A tryptophan lay on a strand of the target, a DUF1801 domain-containing protein, in a binding site it shared with tyrosines, phenylalanines and several basic residues. Against this surface sat a helical minibinder of 89 residues. All structures here were computed, and each design was judged on its predicted interface, with no affinity measured.

Target sequence: MRITKASTNAHVQNLKKNSRAIPLPLEETFSNLVGLLEPVQASFEIRVNNPQHYELWTTHIYRTFSQKARYKKGLMFASVIVFSKFVSFYFYPLYLNKELKNQLSDELKPFVGGESCFRFKKPDDIPHSELNRLISDGFAYYSGQGWIEEKS

Starting binder: MEEELREVAEQVVEFLKMADFKDEMTEDDVKYVVASYVVQFLAQDEPLLDSAEEFKEILEKLLKEHLPEYFEILAKALEETFEELEKAQ

The predicted pose of the binder on its target:
């Protein structure tokens, strides 16, 4: 099997070119969710940024999370993906921090789609205040772990 | 080396477990998620590129072990991802 850095980069570009018409409610939902991440964005690397997918990662190598090689390229913070019928908001702090998951607000619970994601179909579904608080708490968690590099 | 491949494949499985593969995701949606994370790791890690076949085999085993109820659709998406990567060179 011959898989090169060039072929993986080409495939990434092809994923970005796969444009389809995005229904307006999903497009607006995506925009709103990305907007909720703007206050913390500068502390992360944007690894995916196109009209259907936005993804934030730390850049630090992480030694305190069980010394595994799997995290040497950083750790995801959040991912927003437009799917055919909904927009998923993946929030990795919920996967890592049981207390954040246990304290999830009642307003967010109906939209939970799995272990650590929410599914929204229109902008009015988004409980903005509660999601802002969750994002802030997840950021504070990452910062308290030492995973957020201070900019000089 | 094989343990390092397994550790990275386990991270991909973690992301796929977050995705929640209920009825509302189409086959194309599942393919996008699988391709996005597999390709992101391959693009960022030269040792994975050198061992891509081994990585694929390990990941397939982990998908069967940890996501058996979705294995058929995930394995199809994984196979298609690698077929497309091979064609792109």
């Amino acid at each position: 099997m011959r898989i090169t850095k060039a072929s993986t980069n080409a495939h990434v570009q092809n994923l970005k070119k796969n444009s389809r018409a995005i229904p307006l409610p999903l497009e607006e939902t995506f925009s709103n969710l990305v907007g909720l991440l703007e206050p913390v964005q500068a502390s992360f690397e944007i690894r995916v940024n196109n009209p259907q997918h936005y993804e934030l990662w730390t850049t630090h190598i992480y030694r305190t999370f069980s010394q595994k090689a799997r995290y040497k390229k950083g750790l995801m913070f959040a991912s927003v993906i437009v799917f055919s019928k909904f927009v998923s908001f993946y929030f990795y702090p919920l996967y890592l921090n049981k207390e954040l998951k246990n304290q999830l607000s009642d307003e967010l619970k109906p939209f939970v789609g799995g272990e650590s994601c929410f599914r929204f179909k229109k902008p009015d579904d988004i409980p903005h205040s509660e999601l802002n608080r969750l994002i802030s708490d997840g950021f504070a968690y990452y910062s308290g772990q030492g995973w957020i590099e201070e900019k000089s | 080396m094989e343990e390092e491949l397994r550790e990275v494949a386990e991270q991909v499985v973690e992301f796929l477990k977050m995705a929640d593969f209920k009825d509302e995701m189409t086959e194309d949606d599942v393919k996008y998620v699988v391709a996005s994370y597999v390709v992101q790791f391959l693009a960022q890690d030269e040792p994975l590129l050198d061992s891509a076949e081994e990585f694929k085999e390990i990941l397939e085993k982990l998908l069967k072990e940890h996501l058996p109820e979705y294995f058929e659709i995930l394995a199809k998406a994984l196979e298609e991802t690698f077929e497309e990567l091979e064609k792109a060179q």

In the starting model, that tryptophan, target W57, touched binder F15 and F41. The binder's first helix ran past target R70 and Y92, its second met target E55, F83 and S84, and its third and fourth lay against the target's N-terminal segment.

## Design 1: D29P+L85H

Binder D29, in helix 2, had rested against target F83 and S84 and hydrogen-bonded to the backbone and side chain of S84. Binder L85, in helix 4, had touched target I3, T8 and H11. Replacing both was predicted to be severely damaging, and the starting design was retained.

The binder could not be placed reliably, so no new contacts could be read. Proline cannot reproduce aspartate's hydrogen bonds, and histidine is more polar than leucine, so either edit could have contributed.

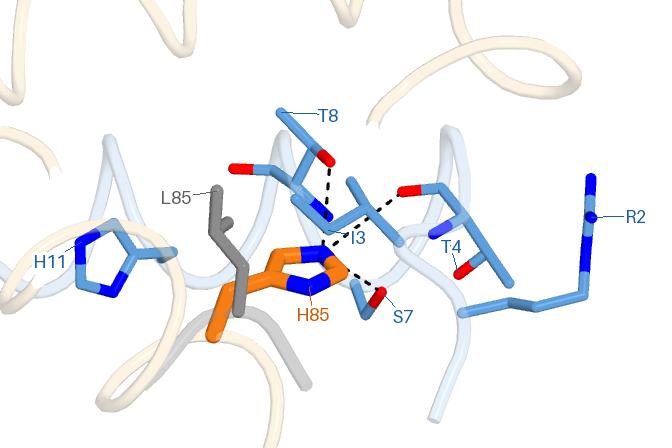
L85H is shown with the old side chain in gray, the new one in orange, and target residues including I3, T8 and H11 in blue. Here and below, any dashes link polar atoms that lie close in one sampled model; the discussion ignores those that don't recur across predictions.

## Design 2: Q89N

This edit shortened the binder's last residue, which had touched target R2 and hydrogen-bonded to its backbone. The design came out level in the prediction and was not kept. Asparagine preserved the backbone bond and added one to target T4, suggesting that either amide could find partners here.

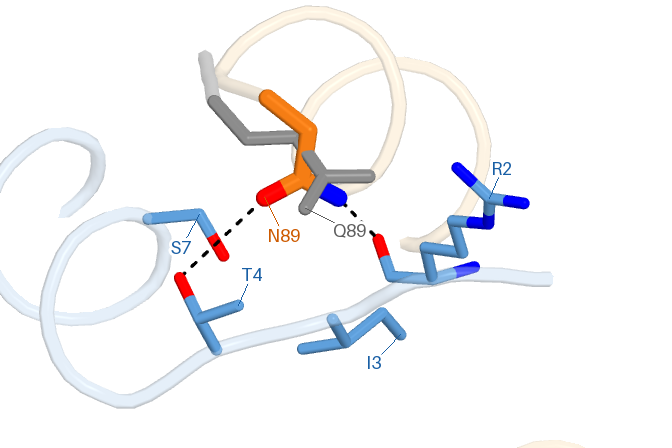
Q89N is shown beside target R2, I3, T4 and S7.

## Design 3: E7D+L49R

In helix 1, binder E7 had touched target K68 and hydrogen-bonded to the backbone of A69. In helix 3, binder L49 had lain against target T4 and K5. The pair came out ahead in the prediction, and this became the best design so far.

D7 kept the earlier contacts and added a backbone hydrogen bond and a salt bridge with target R70. R49 extended its packing to target I3, while binder D50 gained a salt bridge with target R2. The shorter acid probably placed its carboxylate better against the target backbone, although the credit could not be divided between the edits.

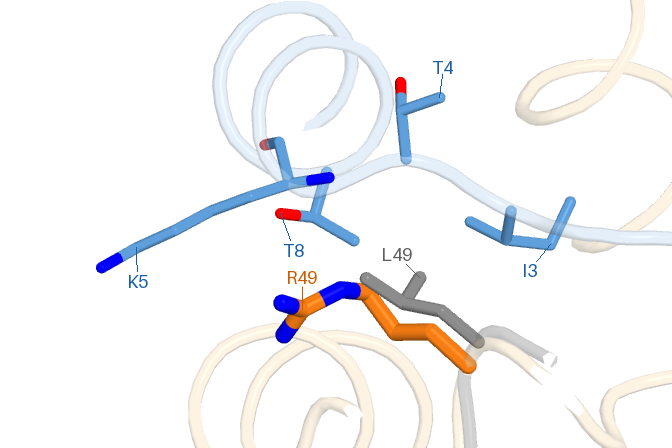
L49R is shown with target I3, T4, K5 and T8.

## Design 4: E14D+M25F

Binder E14 had formed a salt bridge with target R70, hydrogen-bonded to Y92 and touched Y95. Binder M25, in the loop after helix 1, had met target F83 and F86. The edits were predicted to be tolerated, without gain, and were set aside.

D14 kept the salt bridge and moved its hydrogen bond to target Y95, while F25 met both phenylalanines and reached target R119. Losses elsewhere, including the salt bridge from binder D50, may have offset the added packing.

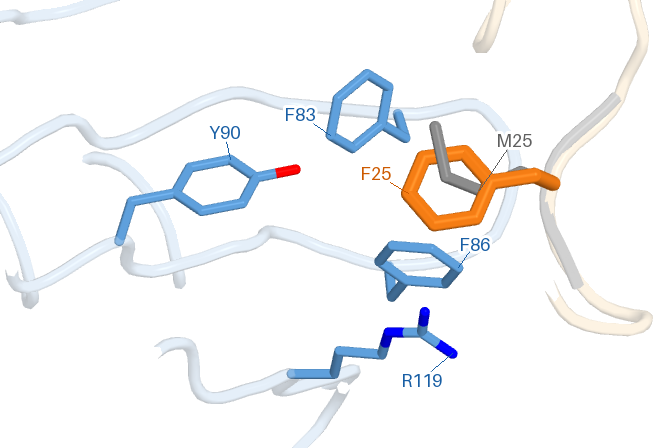
M25F is shown among target F83, F86, Y90 and R119.

## Design 5: A43I

Binder A43, in helix 2, had touched target T8. Enlarging it to isoleucine left the prediction essentially unchanged, so alanine stayed. I43 reached target N9 as well as T8, but these small polar residues probably offered little reward for extra hydrocarbon.

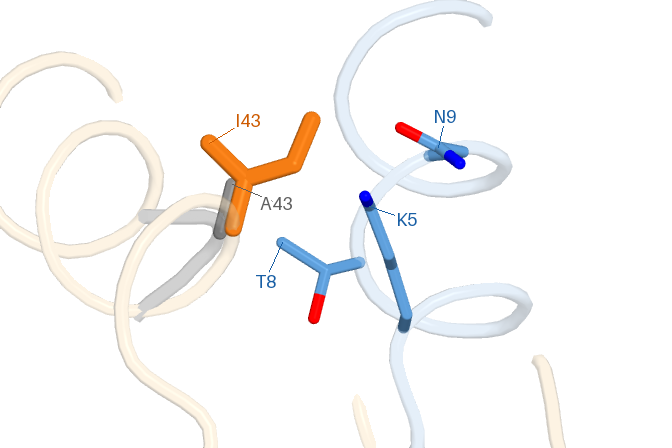
A43I is shown near target K5, T8 and N9.

## Design 6: L85V

Binder L85 had packed against target I3, T8 and H11, with its backbone hydrogen-bonded to S7. Valine was predicted to be tolerated but was not carried forward. It touched target I3, S7 and H11, so a smaller aliphatic group apparently covered enough of this patch.

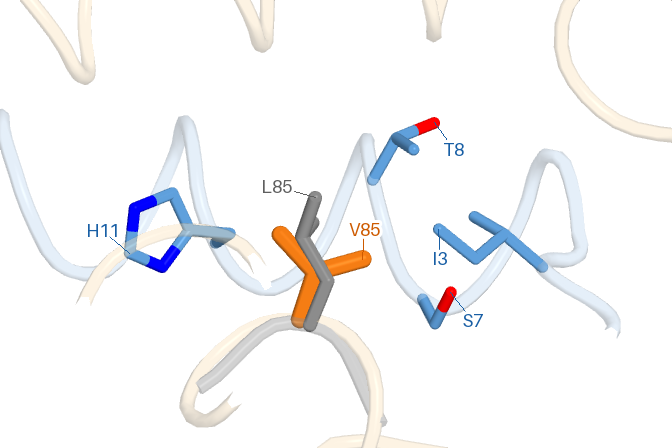
L85V is shown against target I3, S7, T8 and H11.

## Design 7: V39A

Binder V39 had pointed from helix 2 toward target T8 and H11. Trimming it to alanine was predicted to be advantageous, and the edit joined E7D+L49R in the best design so far.

A39 only grazed target T8, H11 and V12. Elsewhere, binder E14 gained a hydrogen bond to target Y95 but lost its salt bridge with R70, binder T26 bonded to target S84, and binder Y32 reached target K16. Removing bulk may have let the helix settle more comfortably, with the benefit appearing away from the edited position.

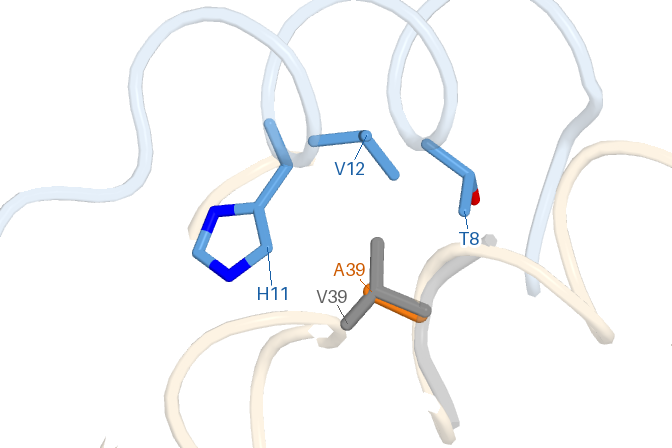
V39A is shown facing target T8, H11 and V12.

## Design 8: D29E

This edit added a methylene to binder D29, which had touched target F83 and S84 and hydrogen-bonded to the latter. The design came out far behind in the prediction and was dropped.

E29 still made the hydrogen bonds but no longer packed against target S84. Binder T26 also lost its bond to that serine, and binder M25 left target F86. The longer side chain probably kept its partner only by displacing the neighboring binder loop, so conserving charge was not enough.

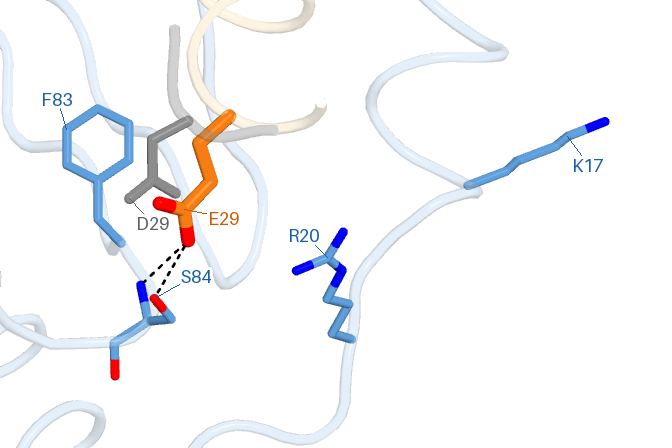
D29E is shown with target K17, R20, F83 and S84.

## Design 9: E14D+Q89N

Binder E14 now hydrogen-bonded to target Y95, while binder Q89 touched target R2 and I3 and bonded to T4 and S7. Shortening both was predicted to be strongly damaging, and neither edit was kept.

D14 held target Y95 and formed a salt bridge with R70, and N89 bonded to target R2, T4 and S7. These local contacts did not explain the result. Binder D7, however, lost its packing against target K68 and R70 and its bond to the R70 backbone, a possible indirect cost.

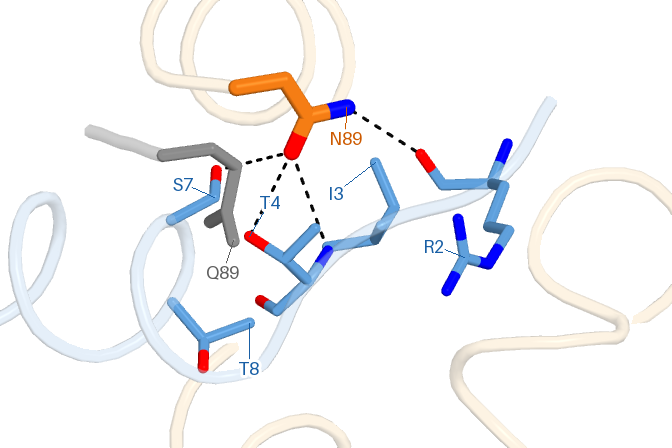
Q89N is shown alongside target R2, I3, T4, S7 and T8.

## Design 10: E14D+Y37K

Binder E14 had bonded to target Y95, and binder Y37, in helix 2, had touched and hydrogen-bonded to target E55. In the prediction, the edited design drew level with the best design so far, which stayed in place.

K37 formed a salt bridge with target E55, a plausible substitute for the tyrosine's bond. D14 engaged target R70, Y71 and Y95, while binder D7 lost its polar contacts with R70. The two binder aspartates may have competed for that arginine, here with no net cost.

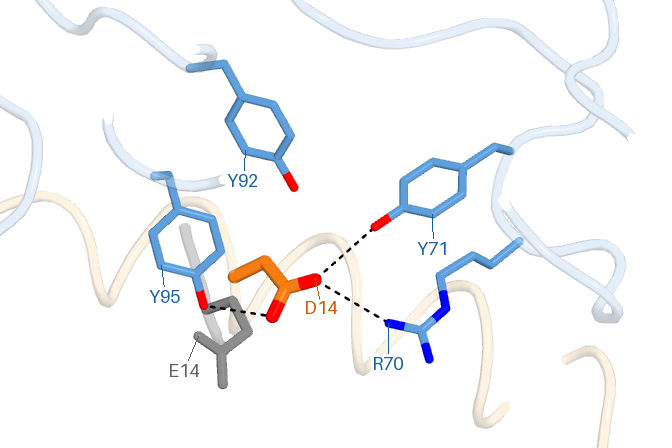
E14D is shown among target R70, Y71, Y92 and Y95.

## Design 11: V33I

Binder V33, in helix 2, had rested on target F83. Isoleucine was predicted to be tolerated, with no advantage, and valine remained. The contacts were unchanged, suggesting that the extra carbon found room but no new partner.

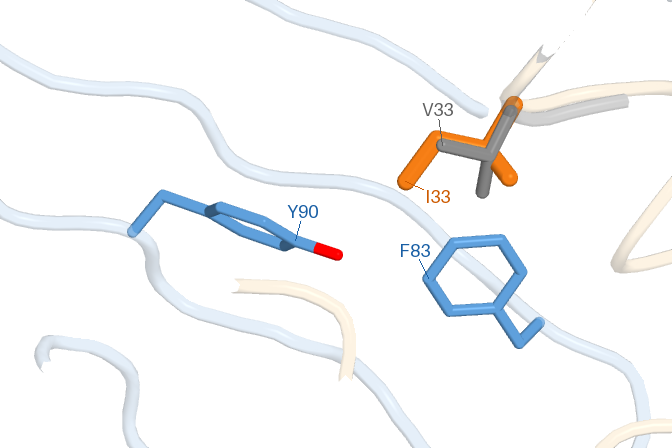
V33I is shown near target F83 and Y90.

## Design 12: A19Q

At the end of helix 1, binder A19 had hydrogen-bonded through its backbone to target R119. With glutamine there, the design came out behind in the prediction and was discarded.

Q19 bonded to target S88, Y90 and R119 and lay against Y90. Meanwhile, binder E14 and T26 lost their bonds to target Y95 and S84, respectively. The new hydrogen bonds may not have repaid the cost of fitting a larger polar group into the interface and stripping it of water.

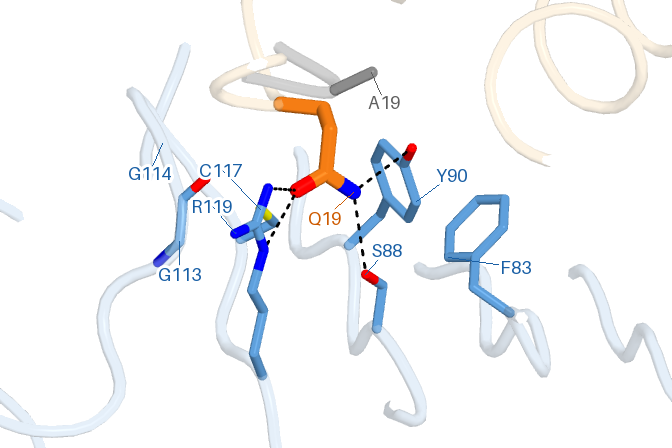
A19Q is shown with target residues including S88, Y90 and R119.

## Design 13: D7L

Binder D7 had touched target K68 and R70, bonded to the backbone of A69 and R70, and paired with the charge of R70. Leucine was predicted to be damaging, so aspartate stayed. L7 merely touched target A69. Its side chain could neither accept hydrogen bonds nor form a salt bridge, which likely accounted for the decline.

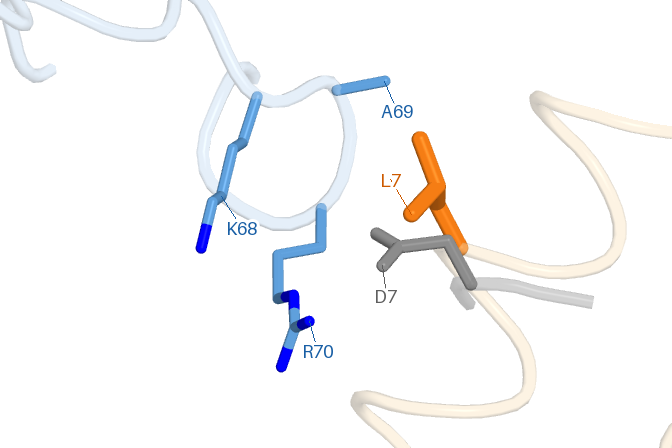
D7L is shown beside target K68, A69 and R70.

## Design 14: Q89N

Binder Q89, which had touched target R2 and I3 and bonded to T4 and S7, was shortened on its own. The prediction hardly moved, and glutamine was retained. N89 kept the bonds to target T4 and S7 and added one to the R2 backbone. The large loss in design 9 therefore probably involved E14D or the combination of the edits.

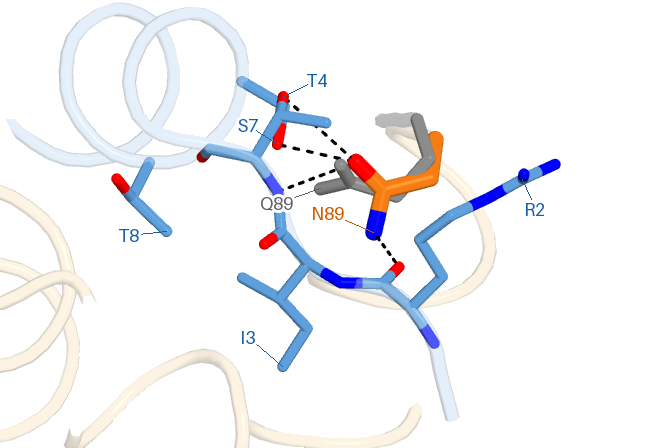
Q89N is shown with target R2, I3, T4, S7 and T8.

## Design 15: L42N

Binder L42, in helix 2, had made only glancing contact with target I3 and T8. Asparagine put the design far behind in the prediction and was not adopted.

N42 had no stable target partner, and its binder neighbors lost packing, Q40 against target V12 and V48 and A43 against target N9. The leucine may have supported the binder's own hydrophobic core, holding helix 2 where its neighbors could reach the target.

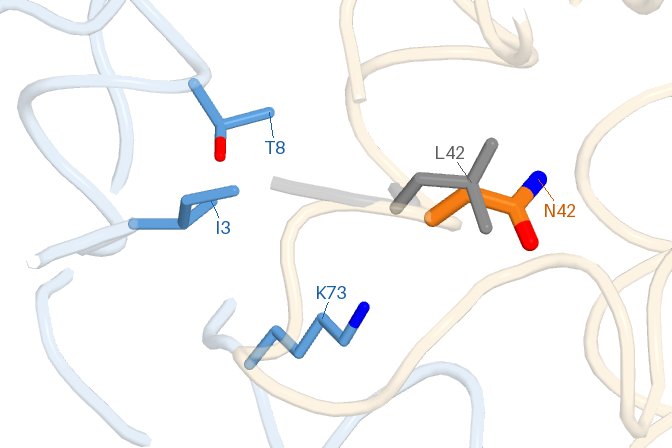
L42N is shown near target I3, T8 and K73.

## Design 16: D20G+L85I

Binder D20, in the loop after helix 1, had touched target G114 and bonded through its backbone to R119. Binder L85 had touched target H11. Together the edits were predicted to be damaging, and both were dropped.

G20 kept the backbone bond but lost target G114. I85 met target I3, S7, T8 and H11, while binder Q89 lost some contact with target R2 and T4. Glycine may have loosened the loop, or isoleucine may have shifted the binder's tail, but the effects could not be separated.

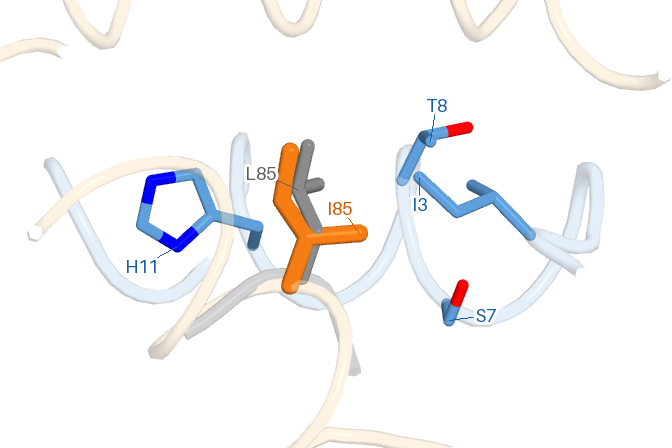
L85I is shown against target I3, S7, T8 and H11.

## Design 17: D7E+Q44L

Binder D7 had engaged target K68, A69 and R70, and binder Q44, in helix 2, had lain against target R47 and K73. The pair came out behind in the prediction and was not kept.

L44 preserved its packing and gained a backbone hydrogen bond to target K73, whereas E7 held only target A69. Losing target K68 and R70 was the likelier cause, in keeping with designs 3 and 13, though a cost from Q44L could not be excluded.

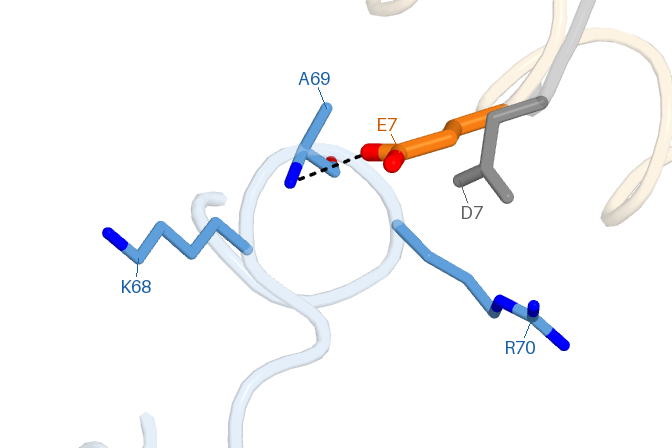
D7E is shown beside target K68, A69 and R70.

## The resulting binder

The best design overall was design 7, carrying E7D+V39A+L49R. It came out far ahead of the starting binder in the prediction, and its interface was modelled with confidence.

Final binder: MEEELRDVAEQVVEFLKMADFKDEMTEDDVKYVVASYVAQFLAQDEPLRDSAEEFKEILEKLLKEHLPEYFEILAKALEETFEELEKAQ

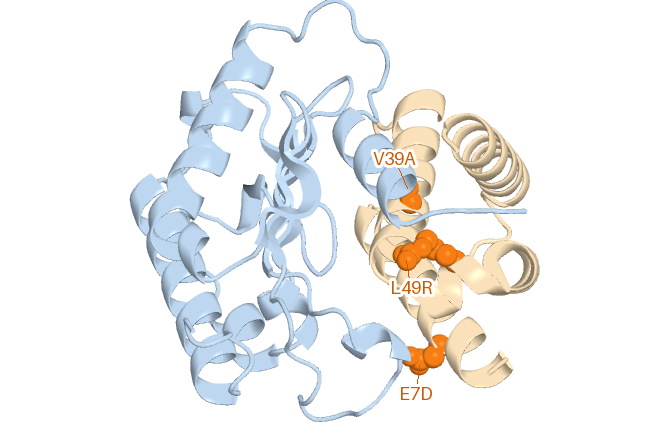
The whole final complex is shown with the target in pale blue, the binder in pale orange, and the side chains changed by E7D+V39A+L49R as orange spheres.

## What the target wanted

The predictions favored short acids at binder positions 7 and 29, where aspartate met the backbone of target A69 and R70 in one case and target S84 in the other. Between these polar sites, binder F15 and F41 covered target W57, binder M18 met target Y90, Y92 and Y95, and binder Y32 lay against target H53 and I81. Those binder residues were never edited, so their importance was inferred from contacts alone.

The predictions also favored alanine over the larger residues tried at binder positions 19 and 39, and leucine over asparagine at 42. Arginine at 49 was part of the best design, though never tested alone. There was latitude for isoleucine at 33 and 43, valine at 85 and either amide at 89. The changes to avoid, by these predictions, were lengthening or removing the acids at 7 and 29, adding bulk at 19 or 39, and making 42 polar, even when the edited design gained contacts elsewhere.